Engineer: The target is an ATP-dependent DNA ligase family profile domain-containing protein from unclassified Chloroflexota.

Target sequence: MSAETPAEPGLARQVLADLRPQAFGRGSPWRIPDPIVEPLWVGVRALAAVDDGEALLVDADGDPIEDLPAIVGSLASAAPGDRLVIDGFLTKQATRSGTGFIWPDEMPSVSRLVLGHRRSDTDATAQKEAAFAARTFTPDDDVAFVVIDLLWLDGTSLLDVPLLERRRILEGVLFESDVVRLGAFVRPPIDRWAASWRVQGFTGITFKAANSRYLPGVENPDWAVGGMPRR

Starting minibinder sequence: MVVESIVPNILKRKGNIARLELVFFFDDEDEDGNPYLKAYHGRGTFDLDTGELVIDDVSSDDDDDEYVIVLRRRR

Here is the predicted structure of the unmutated complex.
Amino acid sequence: MSAETPAEPGLARQVLADLRPQAFGRGSPWRIPDPIVEPLWVGVRALAAVDDGEALLVDADGDPIEDLPAIVGSLASAAPGDRLVIDGFLTKQATRSGTGFIWPDEMPSVSRLVLGHRRSDTDATAQKEAAFAARTFTPDDDVAFVVIDLLWLDGTSLLDVPLLERRRILEGVLFESDVVRLGAFVRPPIDRWAASWRVQGFTGITFKAANSRYLPGVENPDWAVGGMPRR
Amino acid sequence: MVVESIVPNILKRKGNIARLELVFFFDDEDEDGNPYLKAYHGRGTFDLDTGELVIDDVSSDDDDDEYVIVLRRRR
């Protein structure tokens, strides 16, 4: 009887079935130690598996996202020789030229909001007035998948690997295309990067501890959100 | 408090209904008194056909109060 070969790594799509994206924590960005800093992407949060010329893109609940054949096709070719699970955003804010793409004019269409304490039944009427038409992913939109994390590679879980190392590994294995992009990140000081992101129309900024572990399906206090500095 | 900006992210879309995670930014100060934009996190649903947004709750980790969003049209 021939010896059993070493165990093959499983398929990324099988691993993906048990993973959910972590949520950003609700804490203050200045409490994040040794951060990496990124713009806050606007779009659809998604996970993807890439296996041997195949890809699967799922929403935050693990259900397939369909009708994106260009993105799925490009993902299938984005990691030749590797199998991986990645985390990212479907967004109009990333383009081939590297120029950020602002959501359509209707999003954010609300120019001013007031945060108040919970109110009586009259607040239901006010909520109706707040409806905004932040639509529309049309077929003509220039949507890309911007990758912000790597969760599994070639049989190895990266959930316990520090975030900065996961990002560096990701840069080495993922090939960008017109519709599959690596998310930018920088280390402090960030003033010039924040100024550039502000001109591109980003309104949020994220601070993530470089040593952060990945916490599938729950809030991670090591990932904080703040508003874009105005200066 | 006046909302300076909102970032909506779609967690799931089923038909024309999108379940959202929302981040609202307000002016605040850090522990040293430096200005920054504080994030509050909320959830909601958005109807892509009607444009109606329903916001369920808004909170921050350092504030135990429940909040609702009171929206004003720009004048």

Analyst: Every structure and outcome here reflects a computed view of the interface, not a laboratory measurement.

Engineer: What does I69L do in the binder's fifth strand?

Analyst: Predicted binding is essentially unchanged, so the starting design remains the reference. Isoleucine and leucine both rest against target L113, which suggests that this hydrophobic contact tolerates either branching pattern.

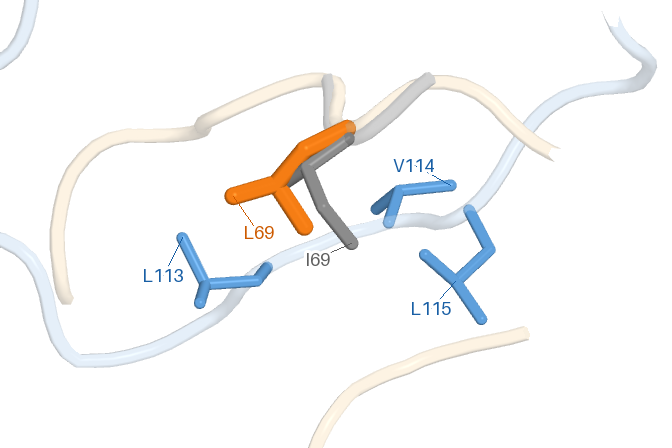
Binder substitution I69L is shown near target L113, V114 and L115, with the old side chain gray, the new one orange and target residues blue. These views use one predicted model apiece and draw its polar contacts as dashes; some don't hold up in repeat predictions, and the text doesn't count them.

Engineer: And I10V, in the first strand?

Analyst: The modelled interface improves, and this variant becomes the reference. Valine keeps the backbone hydrogen bonds to target G43 and R45 and the contact with V44, while adding target A133, A134 and F137. Elsewhere, binder P8 reaches target A133 and binder L20 and L53 reach target A130, although binder D61 loses a hydrogen bond to target G27. Valine is smaller but still suits a strand, so it may let the target's helix settle closer.

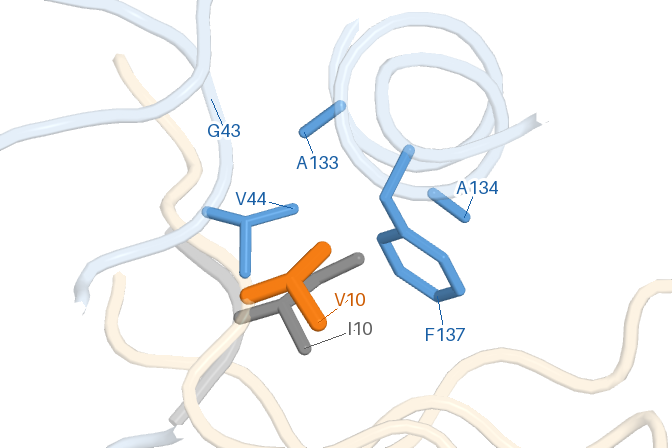
Binder substitution I10V is shown with target G43, V44, A133, A134 and F137.

Engineer: How about F46M in the third strand?

Analyst: It is predicted to be neutral and is not kept. Methionine touches target Q127, A130 and A131 just as phenylalanine does, though binder L53 loses contact with target A126 and A130. A flexible hydrophobic chain seems to cover this alanine-rich surface about as well as a ring.

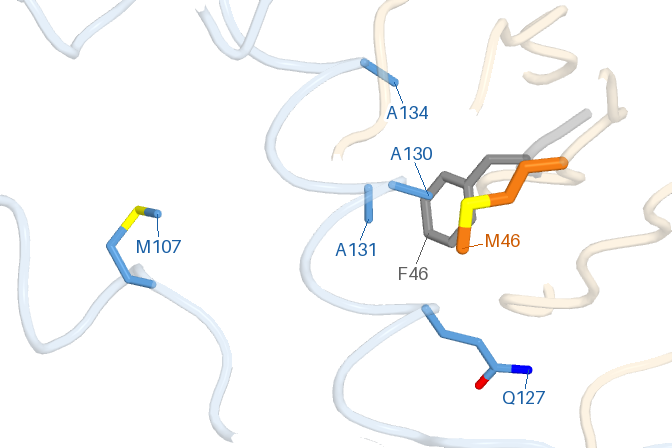
Binder substitution F46M is shown beside target Q127, A130 and A131.

Engineer: What happens with S5D, H41F and L71W together?

Analyst: The variant ranks worse, and the reference stands. In the reference, binder S5 touches target T203, binder H41 hydrogen-bonds to the backbone of target G25 and lies against R26 and V225, and binder L71 meets target L113. The variant cannot be placed reliably on the target, so its contacts are unknown. Added charge, the loss of histidine's polar ring or tryptophan's bulk could each be responsible.

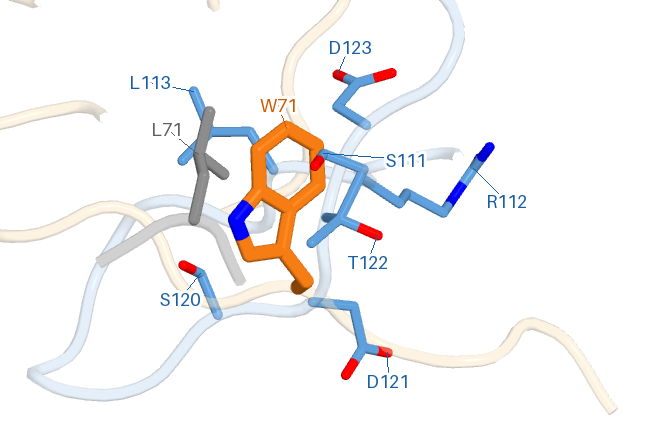
Binder substitution L71W is shown near target R112, L113 and D123, with the variant laid onto the earlier design's pose.

Engineer: What about K12T in the first strand?

Analyst: Predicted binding is improved, and T12 joins V10 in the reference. Threonine gives up the lysine's salt bridges to target D59 and D63 but still touches D59 and D61. As the binder shifts, its K14 pairs with target D63, its V23 meets target F24 and its F25 reaches target L40, while its V3 and F24 leave target L113. The benefit may come from this repositioning, with a nearby lysine taking over part of the charge pairing.

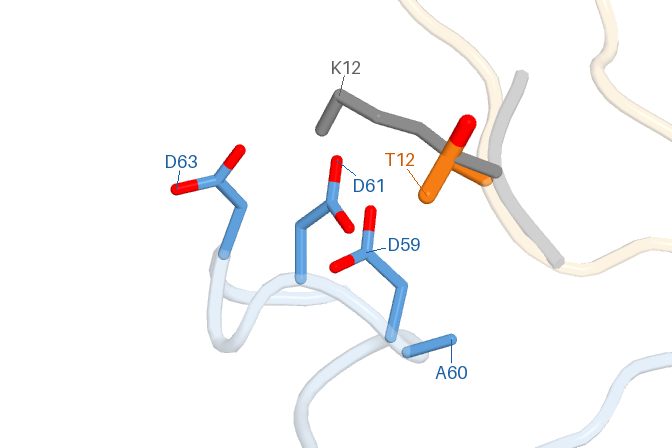
Binder substitution K12T is shown with target D59, A60, D61 and D63.

Engineer: How does the combination of F25Q, V70Y and R74Y fare?

Analyst: The modelled interface deteriorates sharply, so none is kept. Binder F25, in the second strand, lies across target L40, G204, V225, G226 and G227. Glutamine replaces all that with a hydrogen bond to the backbone of target T203, and the pose changes. Binder Y70 now touches target V114 and D121, and binder Y74 touches target R112, where the old residues made little steady contact. Losing a flat ring from a glycine-rich surface is a plausible cause, but it is not isolated here.

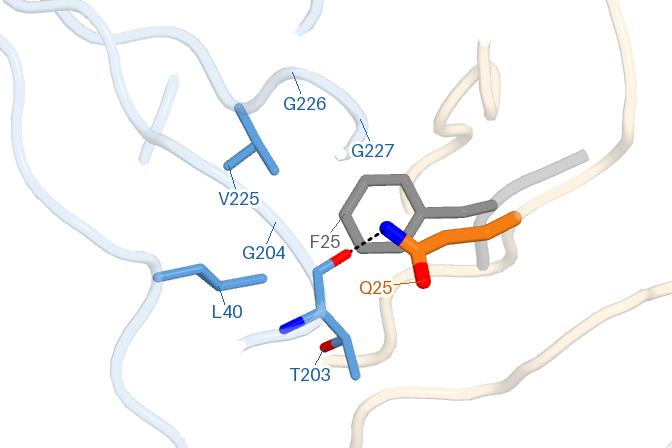
Binder substitution F25Q is shown with target L40, T203, G204 and V225 to G227.

Engineer: What comes of V10L, L11A and D61N?

Analyst: Predicted binding is greatly reduced, and the reference stays. Binder positions 10 and 11 keep their backbone hydrogen bonds, but L10 lacks valine's contact with target F137, and A11 lacks leucine's packing against target A60. In a binder loop, N61 adds backbone pairing with target R26. The binder moves, losing contacts through its P8, V23 and F25. Backbone pairing alone seems insufficient without well-fitting side chains, though no single substitution can be blamed.

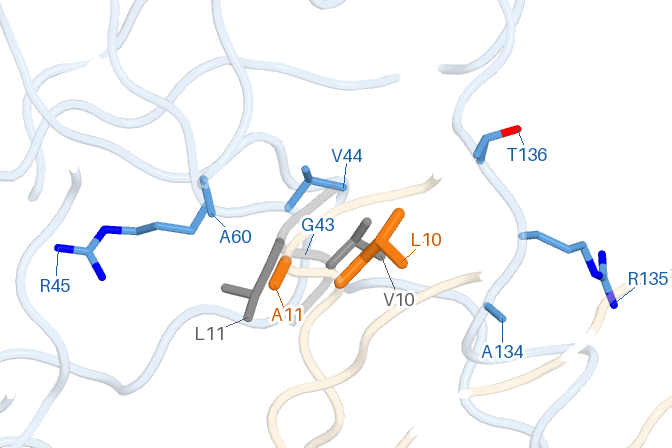
Binder substitutions V10L and L11A are shown with target G43, V44, R45 and A60.

Engineer: And N9W alone, in the first strand?

Analyst: It is predicted to be deleterious, so N9 stays. Asparagine hydrogen-bonds to the backbone of target W41 and G43 and touches F89. Tryptophan keeps target F89 and adds F24 and L40, but forfeits those bonds. The extra hydrophobic contact apparently does not make up for a small amide that satisfies the target's backbone polar groups.

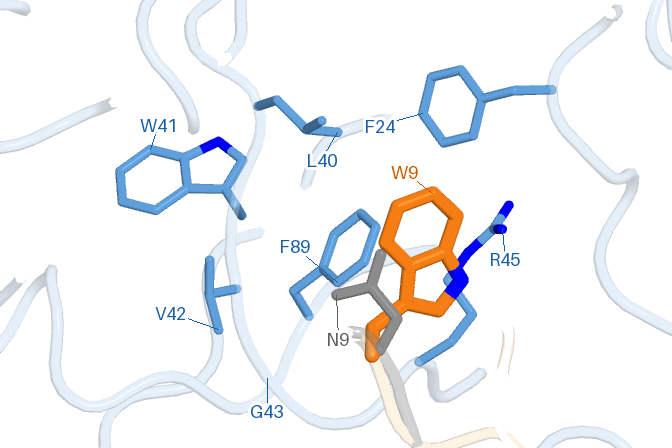
Binder substitution N9W is shown among target F24, L40, W41, G43 and F89.

Engineer: What does I6V do, earlier in that strand?

Analyst: The variant ranks about the same and is not carried forward. The pose moves, but neither residue makes a consistent contact with the target, which may be why removing a methyl group matters little.

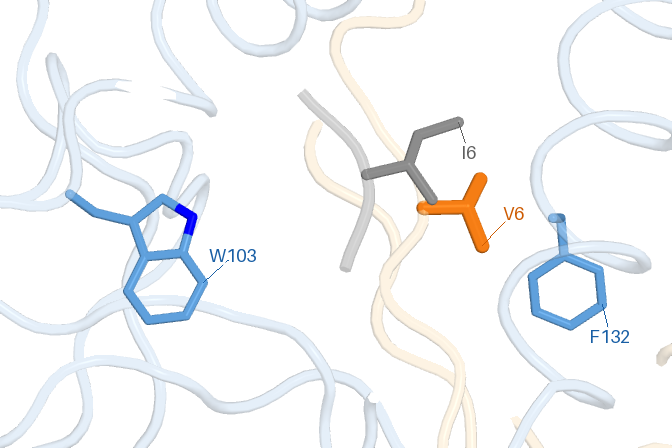
Binder substitution I6V is shown with target W103 and F132.

Engineer: How about F26A with R43D, in the second and third strands?

Analyst: The modelled interaction gets stronger, and both enter the reference. Neither position touches the target consistently, before or after, so direct contacts do not explain the result. The binder shifts, bringing its V58 against target L115 and its I69 against target L113. Binder R43 sits near target R26 in the starting design, so reversing its charge might ease repulsion, but the removal of the ring could matter as much.

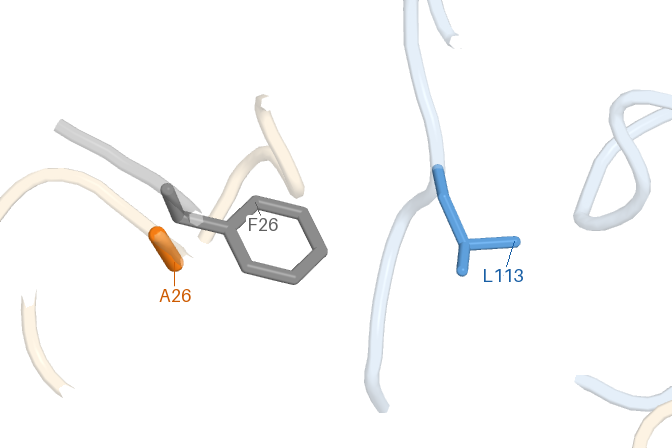
Binder substitution F26A is shown with target L113.

Engineer: What follows from K14G and E21D?

Analyst: Predicted binding is reduced, and both are dropped. Glycine removes the salt bridges from binder K14 to target D59 and D63, and may also loosen the first strand. Binder E21 lies against target F24, whereas the shorter aspartate only grazes target A23. Binder N9 also loses its bond to target G43. New salt bridges, from binder R13 to target D67 and binder D43 to target R26, do not appear to compensate.

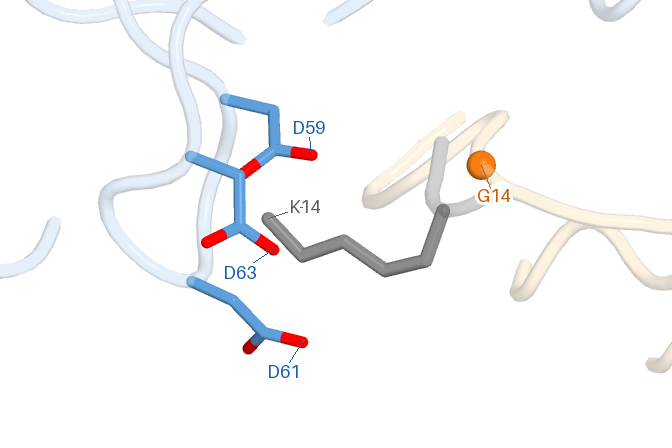
Binder substitution K14G is shown with target D59, D61 and D63.

Engineer: And E4Q, F25N and R72Q together?

Analyst: That variant ranks far worse, leaving the reference as it is. No dependable bound arrangement emerges, so only the old contacts offer clues. Binder E4 forms a salt bridge with target R230, binder F25 covers the patch around target G204 and V225, and binder R72 has no regular partner. This is another polar replacement of F25 in a much poorer variant, although neutralizing E4 could also contribute.

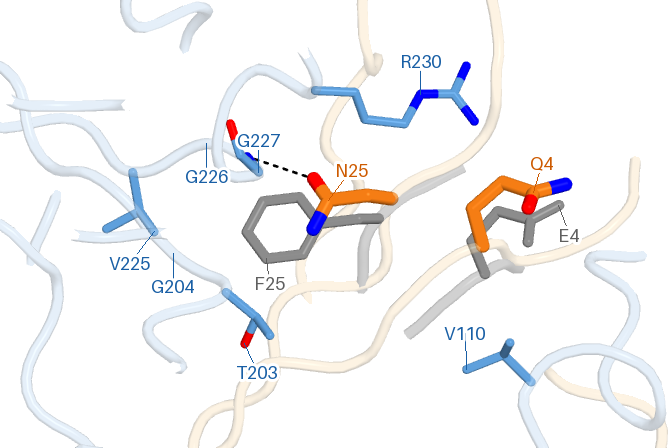
Binder substitutions F25N and E4Q are shown with target G204, V225 to G227 and R230.

Engineer: What does L11F do by itself?

Analyst: The modelled interaction gets much weaker, so L11 is retained. Leucine both nestles against target A60 and pairs with its backbone. Phenylalanine still touches that alanine but loses the hydrogen bond. Binder N9 also leaves target F89, and binder E21 and V23 leave target F24. The rigid ring is probably too bulky to let the first strand sit in place.

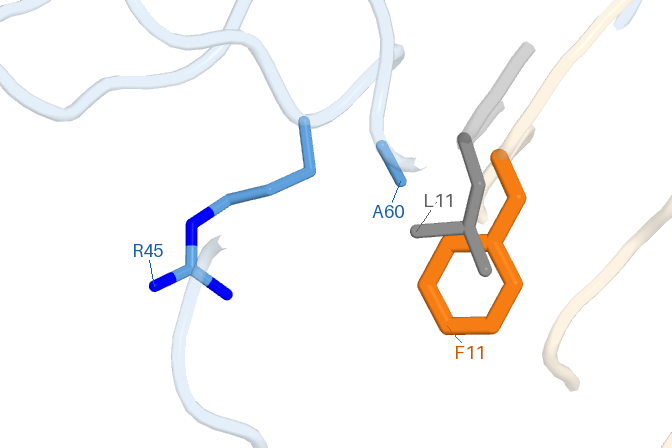
Binder substitution L11F is shown with target R45 and A60.

Engineer: How do V10N, H41T and R72W turn out?

Analyst: Together they are predicted to be strongly deleterious, and none is adopted. The variant's position on the target is too uncertain to describe. In the reference, binder V10 pairs with target G43 and R45 and touches V44 and A134, binder H41 rests against target R26 and V225, and binder R72 has no stable contact. A polar asparagine may suit valine's hydrophobic site poorly, and threonine may lack histidine's reach, but the effects cannot be separated.

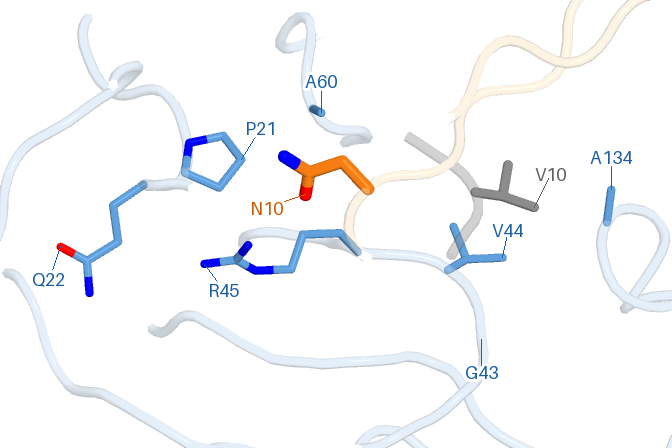
Binder substitution V10N is shown near target G43, V44, R45 and A134, with the variant laid onto the earlier design's pose.

Engineer: What about R13M, S59D and R74Q?

Analyst: Predicted binding is about unchanged, so the reference holds. Binder M13 settles against target A134 and F137, where arginine only brushed target D59 and F137. At binder position 59, aspartate turns a hydrogen bond with target R26 into a salt bridge, and binder Q74 gains a faint contact with target D123. Other contacts appear too, but binder V58 and I69 lose target L115 and L113, respectively. The gains and losses may simply cancel.

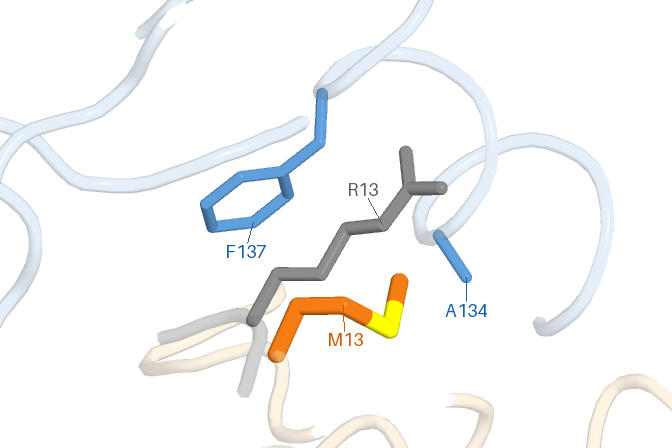
Binder substitution R13M is shown with target A134 and F137.

Engineer: And V58I, V70T and L71V?

Analyst: The modelled interface improves, making this variant the reference. In a binder loop, I58 keeps valine's contact with target L115. Positions 70 and 71 of the fifth strand, previously without steady partners, now engage: T70 pairs its backbone with that of target V114, and V71 meets target R112, T125 and A126. The pose shifts, and binder M1 gains backbone pairing with target L115, while some contacts go, including binder I69 with target L113. Threonine and valine both favor extended strands and may help align this edge, though the credit belongs to the whole set.

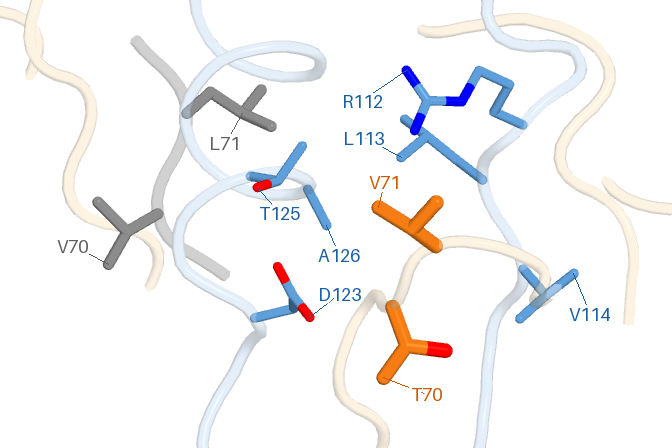
Binder substitutions L71V and V70T are shown with target R112, V114, T125 and A126, with the old binder laid onto the new pose.

Engineer: Which design is best overall?

Analyst: The current reference, which carries I10V, K12T, F26A, R43D, V58I, V70T and L71V. It ranks far better than the start, and its interface is predicted with confidence.

Final sequence: MVVESIVPNVLTRKGNIARLELVFFADDEDEDGNPYLKAYHGDGTFDLDTGELVIDDISSDDDDDEYVITVRRRR

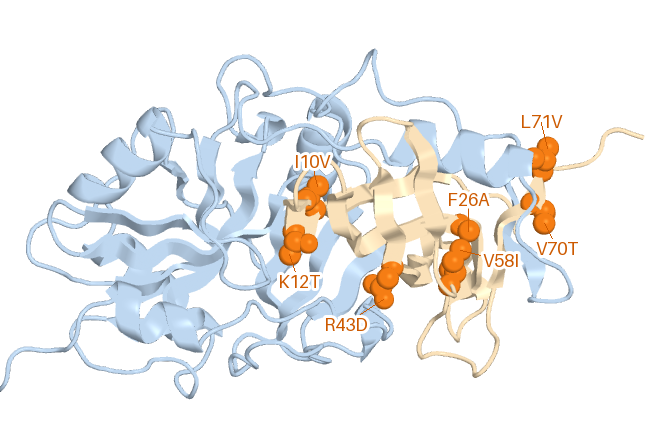
The whole final complex is shown with the target pale blue, the binder pale orange and the side chains that differ from the start as orange spheres.

Engineer: What does this target want from a binder?

Analyst: The predictions favor a first strand that pairs with the backbone of target G43, R45 and A60 and carries closely fitting side chains. On the binder, that means a hydrogen-bonding asparagine at 9, a compact valine at 10, leucine at 11 and threonine rather than lysine at 12. They also appear to favor complementary charges, with binder K14 facing target D59 and D63 and binder E4 facing target R230. Binder F25 supplies a flat ring over target G204 and V225 to G227, and binder H41 lies against target R26 and V225. Small, branched residues at binder 70 and 71 seem to suit the stretch around target V114. The evidence for positions 4, 14, 25, 41, 70 and 71 comes only from combined substitutions, so it is less certain.

The predictions disfavor large aromatic residues at binder 9 and 11. More tentatively, they disfavor polar replacements at 25, leucine or asparagine at 10, and loss of the positive charge at 14. Additional contacts do not reliably improve the modelled interface, especially when they cost hydrogen bonds to the target's backbone.